# Fitting a nanobody to a CBS domain-containing protein

This site poses a mixed chemical problem: a binder must cover hydrophobic side chains and satisfy exposed strand backbone while accommodating the acidic and basic residues around them. The target is a CBS domain-containing protein from Bacillota, possibly just one domain of it.

Target sequence: MHSRFVTLNGDEEVGVALNTMNERRVNGAPVVDKDNNLIGIVVKHDLYKFLTERGRYPKYPLDRAMTYKVITATEDEDIVTVAKRLRRHDIMAVPVVDGLKVIGLVSLEDIVDYFINQNTNE

Starting nanobody: QVQLVESGGGLVQAGGSLRLSCGASGTLNYFTIMGWYRQASGKQRELVASILRGGYARYADSVKGRFTISRDNAKNTVYLQMNSLKPEDTAVYYCKAESMLLDDEDEYWGQGTQVTVSS

Predicted complex (target, then binder):
């Protein structure tokens, strides 16, 4: 199971990306190229922080503000392994990838929901 | 282990062109970033251009429009086409390979190739 998710393009403006994230109610999103290949990740908090620095403004390209070093998961990975990875790196979500292609997103909320469902006595 | 071998450097007059090549030996994963850095005498090493396996490229502002990075994934080779060269482009050019993956801290550098642009 993976959450509904949004991808952003690296050549978008930071301000446009923030608006998309607010409209879609997401705090993090994979950044992709035109072929849906993973090129980075953004967290809404980091974009706001980026814009607080001197000389930075909403028209900056998103790829100037995104994180290039990423943590990923694959569909066939064990959910506990993914959960440990999220906790080890103190992050809330990871892209699910098939090769370079982004196919989903797994969040701590998704993992918590999974275990809640597993422990329901019905 | 990954080993990087650069070629194509040399002496060229201003306005000329050079093409650098960097071949990687060993196994590269899907998330390998390949790129070129340069270091002029007395300066810090700086990014010139980088390219992801899927073809997404980034350039330093000082080289946009003059340099083109490309990548042949089948040959594990990255190229830097350098046009309209200026004396300010004179430097040792280093090939770099690194992973996008945060858990993979390995990075590999070539030995460098000298590019000299005479005025």
């Amino acid at each position: 199971m993976h959450s509904r998710f949004v991808t952003l393009n690296g050549d978008e403006e930071v301000g446009v990306a923030l608006n998309t994230m607010n409209e879609r109610r997401v705090n993090g999103a994979p950044v992709v190229d035109k072929d849906n290949n993973l090129i980075g990740i953004v967290v809404k908090h980091d974009l706001y922080k980026f814009l607080t620095e001197r000389g930075r403004y909403p028209k900056y390209p998103l790829d100037r503000a995104m994180t290039y070093k990423v943590i990923t998961a694959t569909e066939d990975e064990d959910i506990v392994t993914v959960a440990k990875r999220l906790r080890r790196h103190d992050i809330m979500a990871v892209p699910v990838v098939d090769g370079l292609k982004v196919i989903g997103l797994v969040s701590l909320e998704d993992i918590v929901d999974y275990f809640i469902n597993q422990n329901t006595n019905e | 282990q990954v080993q990087l071998v650069e070629s194509g450097g040399g002496l060229v007059q201003a306005g000329g062109s050079l093409r650098l090549s960097c071949g990687a030996s060993g196994t590269l994963n899907y998330f390998t970033i390949m790129g070129w850095y340069r270091q002029a005498s007395g300066k810090q090493r700086e990014l010139v251009a980088s390219i992801l396996r899927g073809g997404y490229a980034r350039y330093a502002d000082s080289v946009k429009g003059r340099f083109t990075i490309s990548r042949d994934n089948a040959k594990n080779t990255v190229y830097l086409q350098m046009n309209s060269l200026k004396p300010e482009d004179t430097a040792v050019y280093y090939c770099k390979a690194e992973s996008m993956l945060l858990d993979d801290e390995d990075e590999y550098w070539g030995q460098g190739t000298q590019v000299t642009v005479s005025s």

All structures and binding changes here come from computation, not experiment. Numbering is sequential along each chain, not by an antibody scheme. Each candidate carries substitutions in the parent, the best binder so far.

## The CDR3 strand contact and the CDR2 flank

The first candidate combines p.Arg58Lys and p.Leu102Arg. In CDR2, Arg58 grazes target Asp63 and Tyr68. In CDR3, Leu102 lies against target Lys69 and Ile71 and shares a backbone hydrogen bond with target Val70. Predicted affinity falls sharply, and no reliable pose emerges. Arginine beside target Lys69 may be repelled, but either substitution could be responsible.

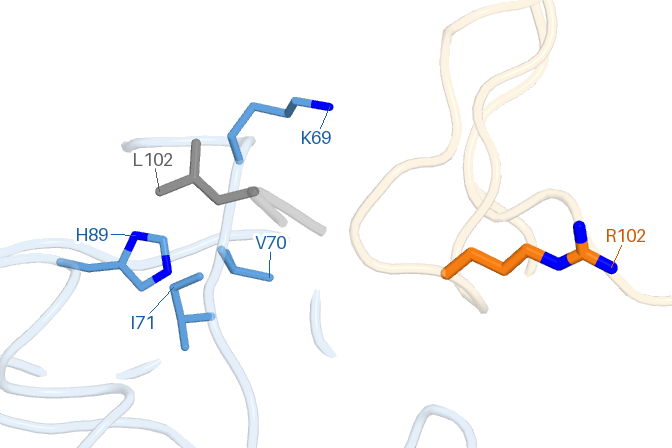
Binder p.Leu102Arg on the parent's pose, with the old side chain gray, the new one orange, and target Lys69, Val70, Ile71 and His89 blue. These views use one predicted model apiece and draw its polar contacts as dashes; a bond that most other predictions lack is treated as absent in the text.

Next, p.Asp103Tyr replaces a CDR3 aspartate that hydrogen-bonds to target His89. This binder is predicted to grip far worse. It cannot be placed confidently, though a bulky ring plausibly suits this basic neighbourhood less than a small acid does.

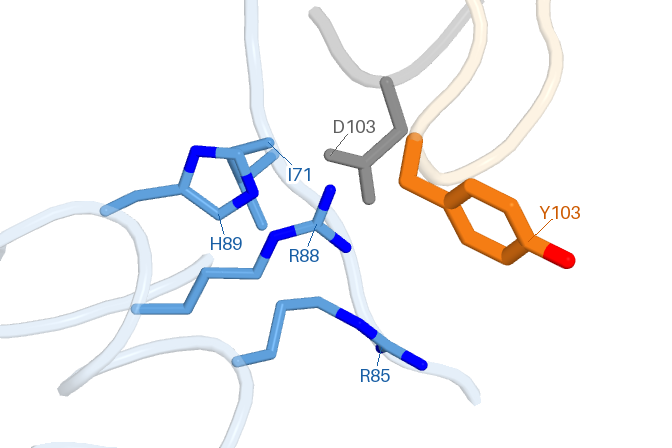
Binder p.Asp103Tyr on the parent's pose, near target Arg85, Arg88 and His89.

In CDR2, p.Tyr56Arg replaces a ring that contacts target Asp33, Ile39 and Asp63, hydrogen-bonding to the last. The computed effect is to weaken binding greatly. No dependable pose results, which suggests that complementing the nearby acids cannot make up for lost aromatic packing.

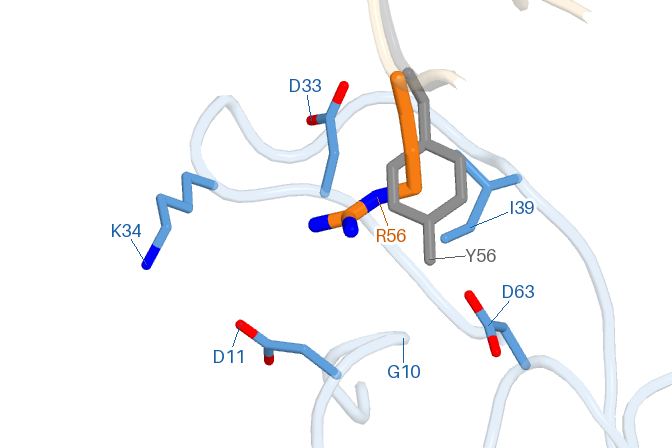
Binder p.Tyr56Arg on the parent's pose, near target Asp33, Ile39 and Asp63.

The pair p.Phe31Ser and p.Leu102Val alters a CDR1 ring resting on target Leu100 and the leucine over target Lys69 and Ile71. Predicted affinity rises, and this becomes the parent. Binder Ser31 has no steady contact, while Val102 keeps leucine's interactions and adds packing against target Val70. Salt bridges appear from binder Glu98 to target Lys69 and from binder Asp103 to target Arg88. Valine's preference for extended backbone may help, but the two effects are not separated.

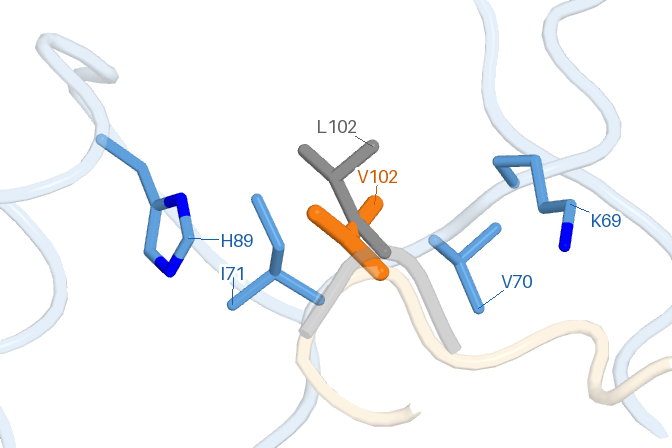
Binder p.Leu102Val beside target Lys69, Val70 and Ile71.

The reversal p.Val102Leu changes only the valine spanning target Lys69, Val70 and Ile71. The modelled grip is about the same, so the parent keeps valine. Leucine retains the backbone bond, although neither it nor binder Met100 now packs against target Val70. Either aliphatic residue seems acceptable, so valine alone is unlikely to explain the preceding gain.

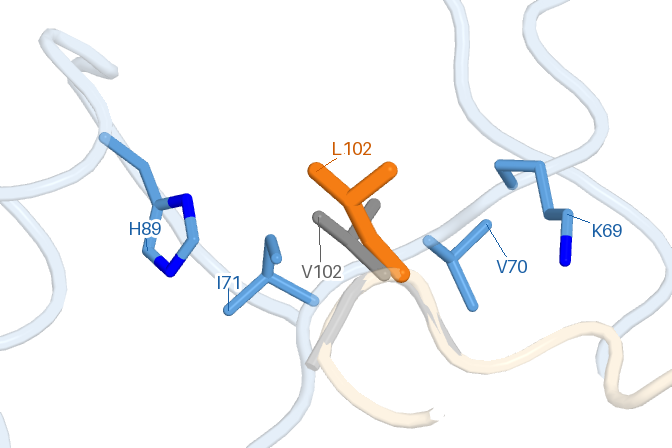
Binder p.Val102Leu beside target Lys69, Val70 and Ile71.

With p.Val102Tyr, an aromatic ring takes that same place on the target strand. It is expected to weaken binding severely. Tyrosine keeps the backbone bond and reaches target His89, and binder Leu101 and Asp104 gain backbone hydrogen bonds to target Lys69. However, both recent salt bridges disappear, as does binder Met100's packing on target Val70. The ring probably forces the loop to rearrange.

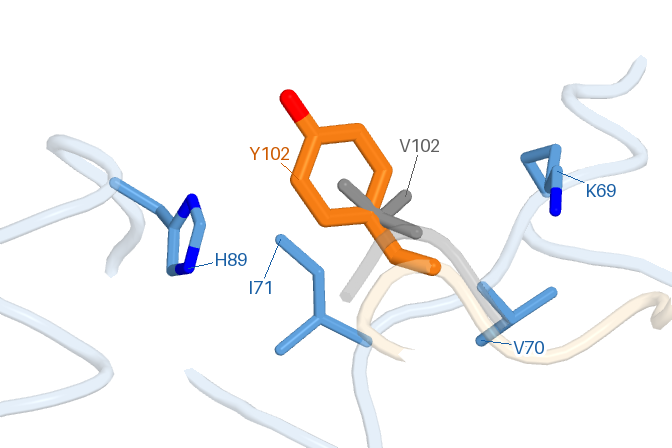
Binder p.Val102Tyr beside target Lys69, Ile71 and His89.

Next door, p.Asp103Ser removes the carboxylate that engages target Arg88 and His89. Predicted affinity goes down. Serine finds no lasting partner, and binder Met100 loses its packing on target Val70. Since both a small and a large neutral residue fare worse here, the charge itself probably matters.

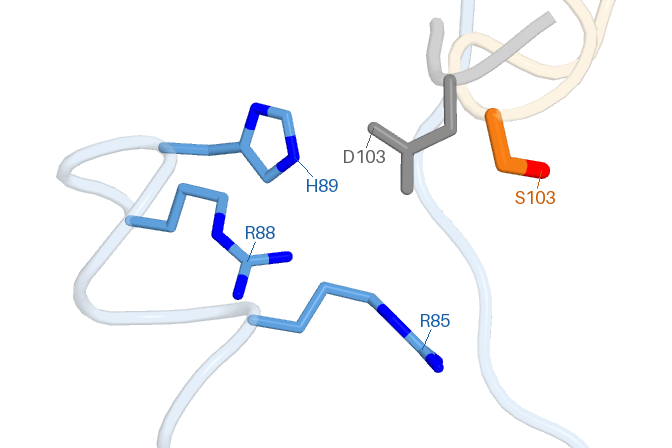
Binder p.Asp103Ser near target Arg85, Arg88 and His89.

## CDR2 and the surface around target Asp63

The substitution p.Arg58Tyr replaces an arginine that, in this parent, lies against target Tyr68 and hydrogen-bonds to it. The computed grip is far poorer. The new tyrosine settles against target Arg64 instead, and binder framework Lys64 comes close to that same positive residue. The change of partner and the repulsion may both contribute.

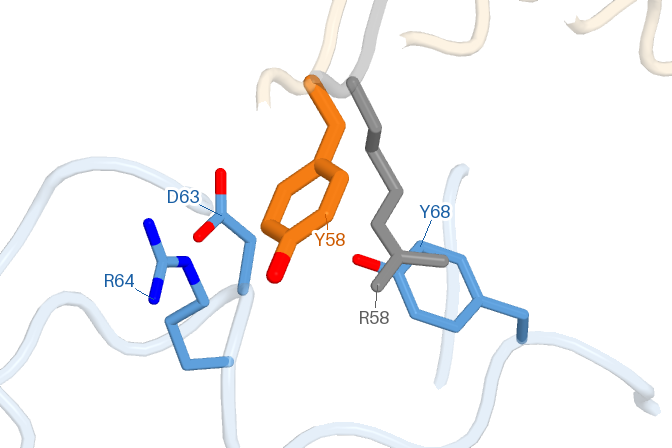
Binder p.Arg58Tyr among target Asp63, Arg64 and Tyr68.

Then p.Tyr56Trp enlarges the ring that now touches target Ile39 and hydrogen-bonds to target Asp63. This strengthens predicted binding, and Trp56 joins the parent. The indole gives up the hydrogen bond but covers target Gly10, Asp11, Ile39 and Asp63. Broad, flat packing appears to be worth more here than the hydroxyl.

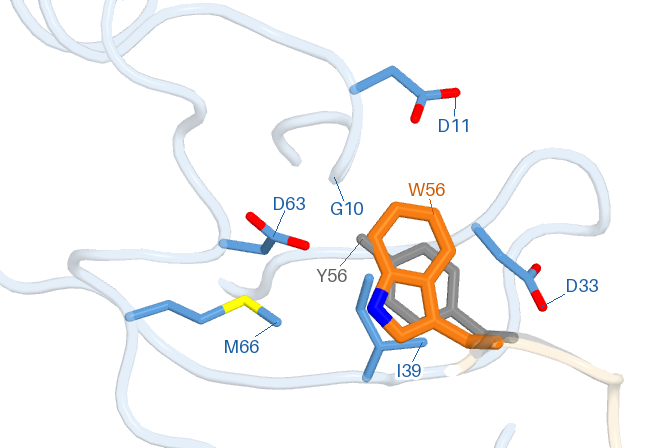
Binder p.Tyr56Trp with target Gly10, Asp11, Ile39 and Asp63.

## CDR1 and the polar residues of CDR3

One candidate pairs p.Ser31Thr with p.Ser99Glu. Binder Ser31 only brushes target Leu100, while binder Ser99 makes a backbone hydrogen bond to target Lys69. Predicted affinity drops steeply. Thr31 gains packing on target Leu100, but Glu99 loses the bond and scarcely meets the lysine, despite their opposite charges. Binder Met100 and Val102 also lose packing on target Leu100 and Val70, respectively. A disturbed CDR3 is a plausible cause, though neither substitution is isolated.

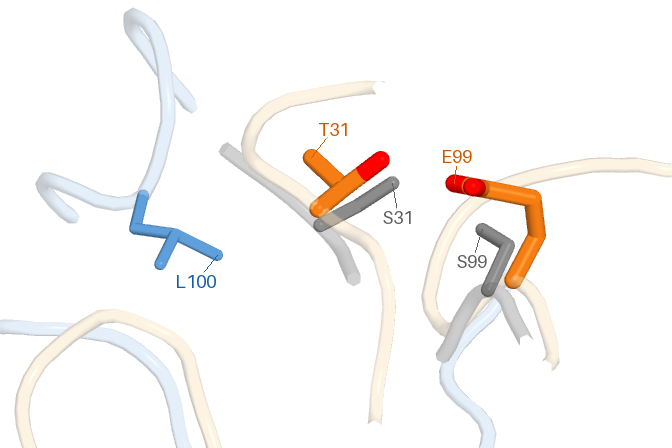
Binder p.Ser99Glu and p.Ser31Thr, with target Leu100.

Together, p.Glu98Asp and p.Asp103Ser shorten the acid paired with target Lys69 and remove the one facing target Arg88 and His89. This binder is modelled to hold much less well. Asp98 keeps its salt bridge, Ser103 makes no stable contact, and binder Met100 loses packing on target Val70. Ser103 is already unfavourable alone, and the shorter acid may add to the cost.

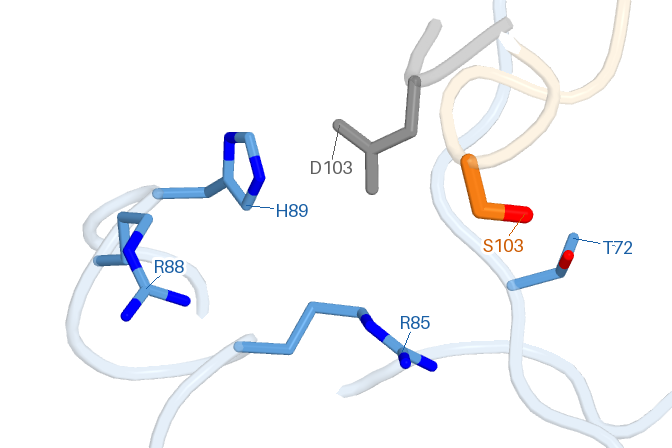
Binder p.Asp103Ser with target Thr72, Arg85, Arg88 and His89.

The next candidate carries p.Asn29Ser, p.Tyr30Ile, p.Ser31Phe and p.Arg53Tyr. Binder Tyr30 rests on target Gly99 and Leu100, Ser31 skims that leucine, and Asn29 and Arg53 have no consistent partners. The combination strengthens computed binding, and all four are carried forward. Ile30 keeps tyrosine's contacts, Phe31 and Tyr53 both meet target Leu100, and Ser29 stays unengaged. Binder Trp56 adds target Asp33, while binder Met100 leaves target Leu100. A hydrophobic cluster around that leucine may explain the gain, and why Phe31, dropped in an earlier improvement, fits in this setting.

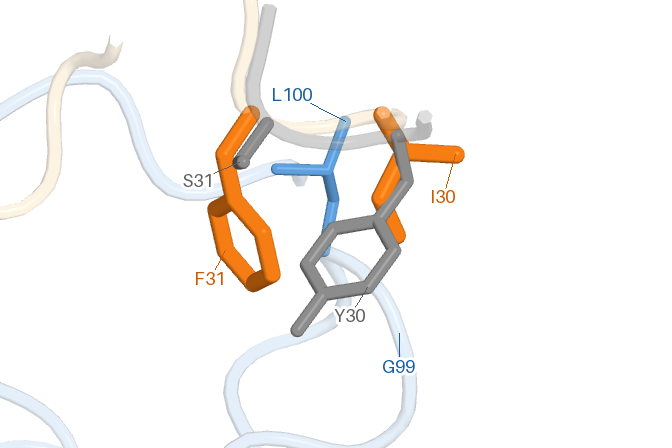
Binder p.Tyr30Ile and p.Ser31Phe beside target Gly99 and Leu100.

## Around target Ile39 and Lys69

In CDR2, p.Leu52Ala and p.Arg58Gln replace residues lying against target Ile39 and Tyr68, respectively. Predicted affinity is essentially flat, and the parent stays. Ala52 loses contact, Gln58 hydrogen-bonds to the backbone of target Asp63, and binder Trp56 also bonds to that aspartate. Binder Glu98 loses its salt bridge. The new hydrogen bonds may offset the losses, so arginine at 58 does not look indispensable.

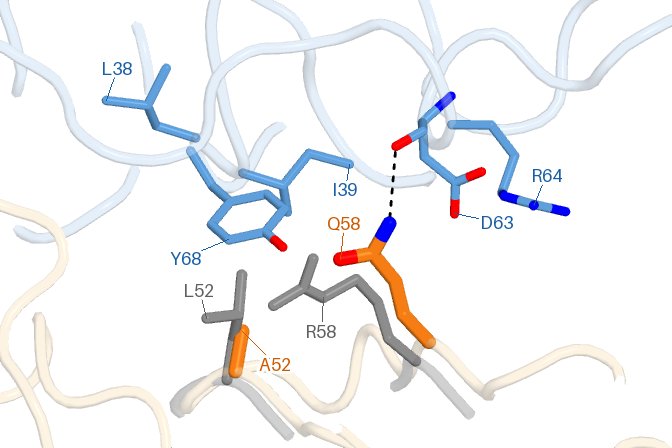
Binder p.Arg58Gln and p.Leu52Ala with target Ile39, Asp63 and Tyr68.

Another candidate combines p.Ile30Pro, p.Leu52Val, p.Trp56Ile and p.Leu101Ile. Binder Ile30 contacts target Gly99 and Leu100, Leu52 meets target Ile39, Trp56 covers that isoleucine and its neighbours, and Leu101 grazes target Val70 and Thr72. The expected grip is far weaker. Without a trustworthy pose, contacts cannot explain this, although losing the indole is a reasonable suspect.

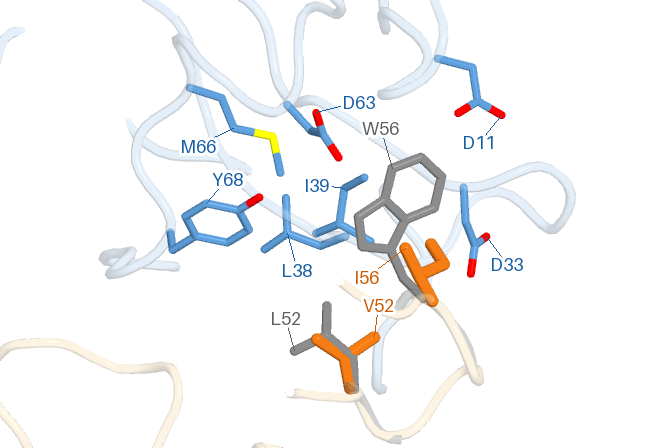
Binder p.Trp56Ile and p.Leu52Val on the parent's pose, near target Asp33, Ile39 and Asp63.

The pair p.Trp56Pro and p.Ser99Gln changes the same broadly packed indole and the serine bonded to target Lys69. It greatly weakens predicted binding, again leaving no convincing pose. Proline removes the aromatic surface and constrains the backbone, but glutamine may share the blame.

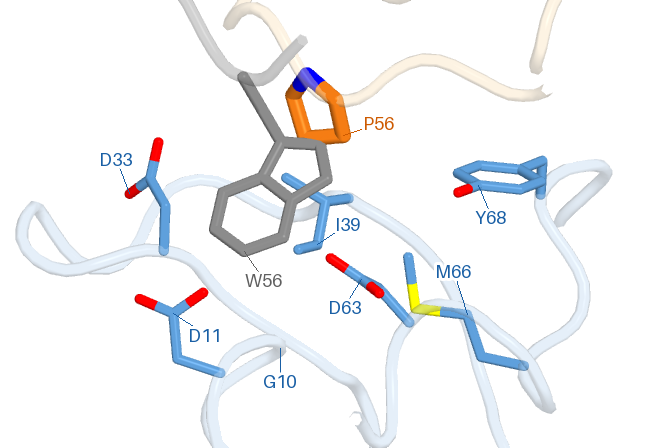
Binder p.Trp56Pro with target Asp11, Asp33, Ile39 and Asp63.

In CDR3, p.Glu98Trp accompanies p.Met100Tyr. Binder Glu98 pairs with target Lys69, while Met100 nestles among target Leu38, Ile39 and Val70, bonding backbone to backbone with the valine. Computed affinity is far lower. Trp98 has no steady partner. Tyr100 keeps both interactions with target Val70 but trades the other packing for a hydrogen bond to the backbone of target Leu38. Binder Trp56 and Leu101 gain hydrogen bonds too, apparently too little to replace the salt bridge and methionine's flexible fit.

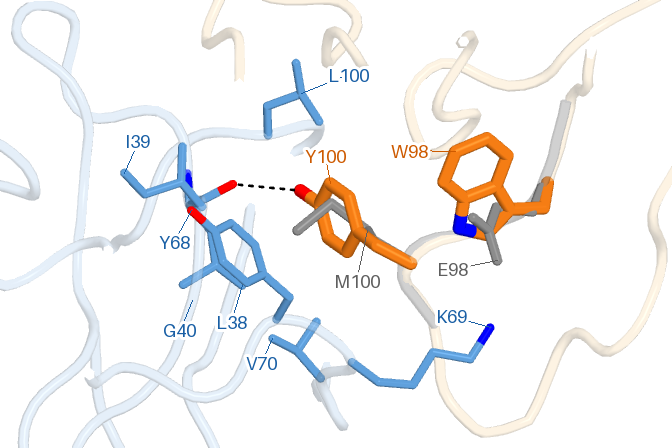
Binder p.Met100Tyr and p.Glu98Trp with target Leu38, Ile39, Lys69 and Val70.

On its own, p.Ser99Asn alters the residue with a backbone hydrogen bond to target Lys69. The binder is predicted to hold about as well, and the parent keeps serine. Asparagine preserves the bond, suggesting that a compact polar side chain is sufficient.

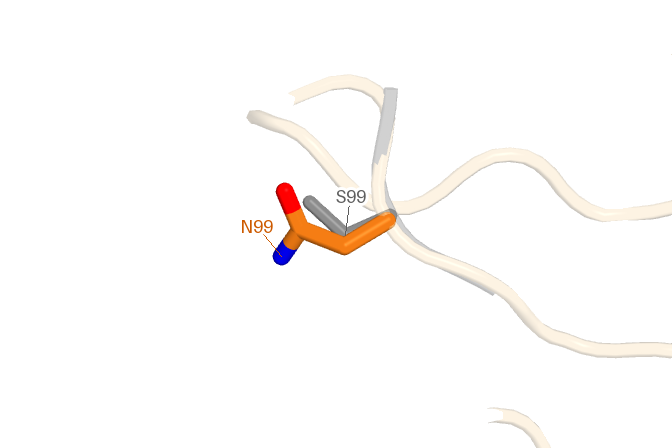
Binder p.Ser99Asn, with no target residue close enough to be drawn.

## The whole interface

The best design is the parent formed by the joint substitutions at 29, 30, 31 and 53. It has a confidently modelled interface and is predicted to bind far better than the start. With Phe31 restored, its net changes are p.Asn29Ser, p.Tyr30Ile, p.Arg53Tyr, p.Tyr56Trp and p.Leu102Val.

Final nanobody: QVQLVESGGGLVQAGGSLRLSCGASGTLSIFTIMGWYRQASGKQRELVASILYGGWARYADSVKGRFTISRDNAKNTVYLQMNSLKPEDTAVYYCKAESMLVDDEDEYWGQGTQVTVSS

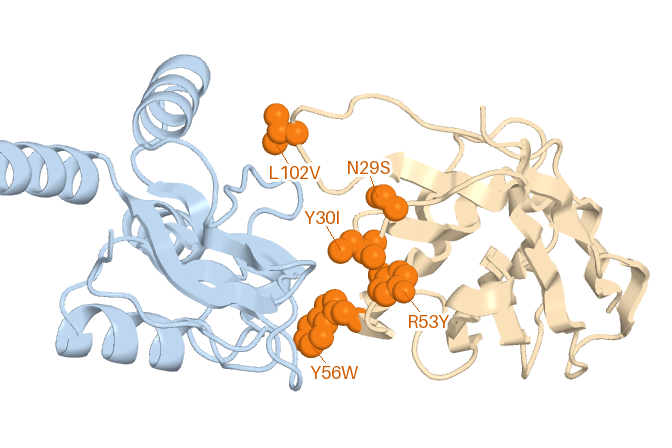
The final complex, with the target pale blue, the binder pale orange, and side chains that differ from the start as orange spheres.

The predictions favour a broad aromatic at binder position 56, preferably tryptophan, over target Ile39 and the surrounding acids. They also favour a CDR3 whose backbone pairs with target Val70, with valine or leucine at 102 and probably a flexible hydrophobe at 100. Binder Ile30, Phe31 and Tyr53 are supported as a group around target Leu100.

Among the binder's polar positions, the predictions prefer aspartate at 103, facing target Arg88 and His89, and accept serine or asparagine at 99. Glutamate at 98 is the safest choice opposite target Lys69, though its salt bridge can be traded away. They argue against tyrosine at 58, 102 or 103 and against removing the ring at 56. Arginine at 102, longer side chains at 99 and aromatics at 98 and 100 also look unfavourable, although that evidence comes only from combined substitutions.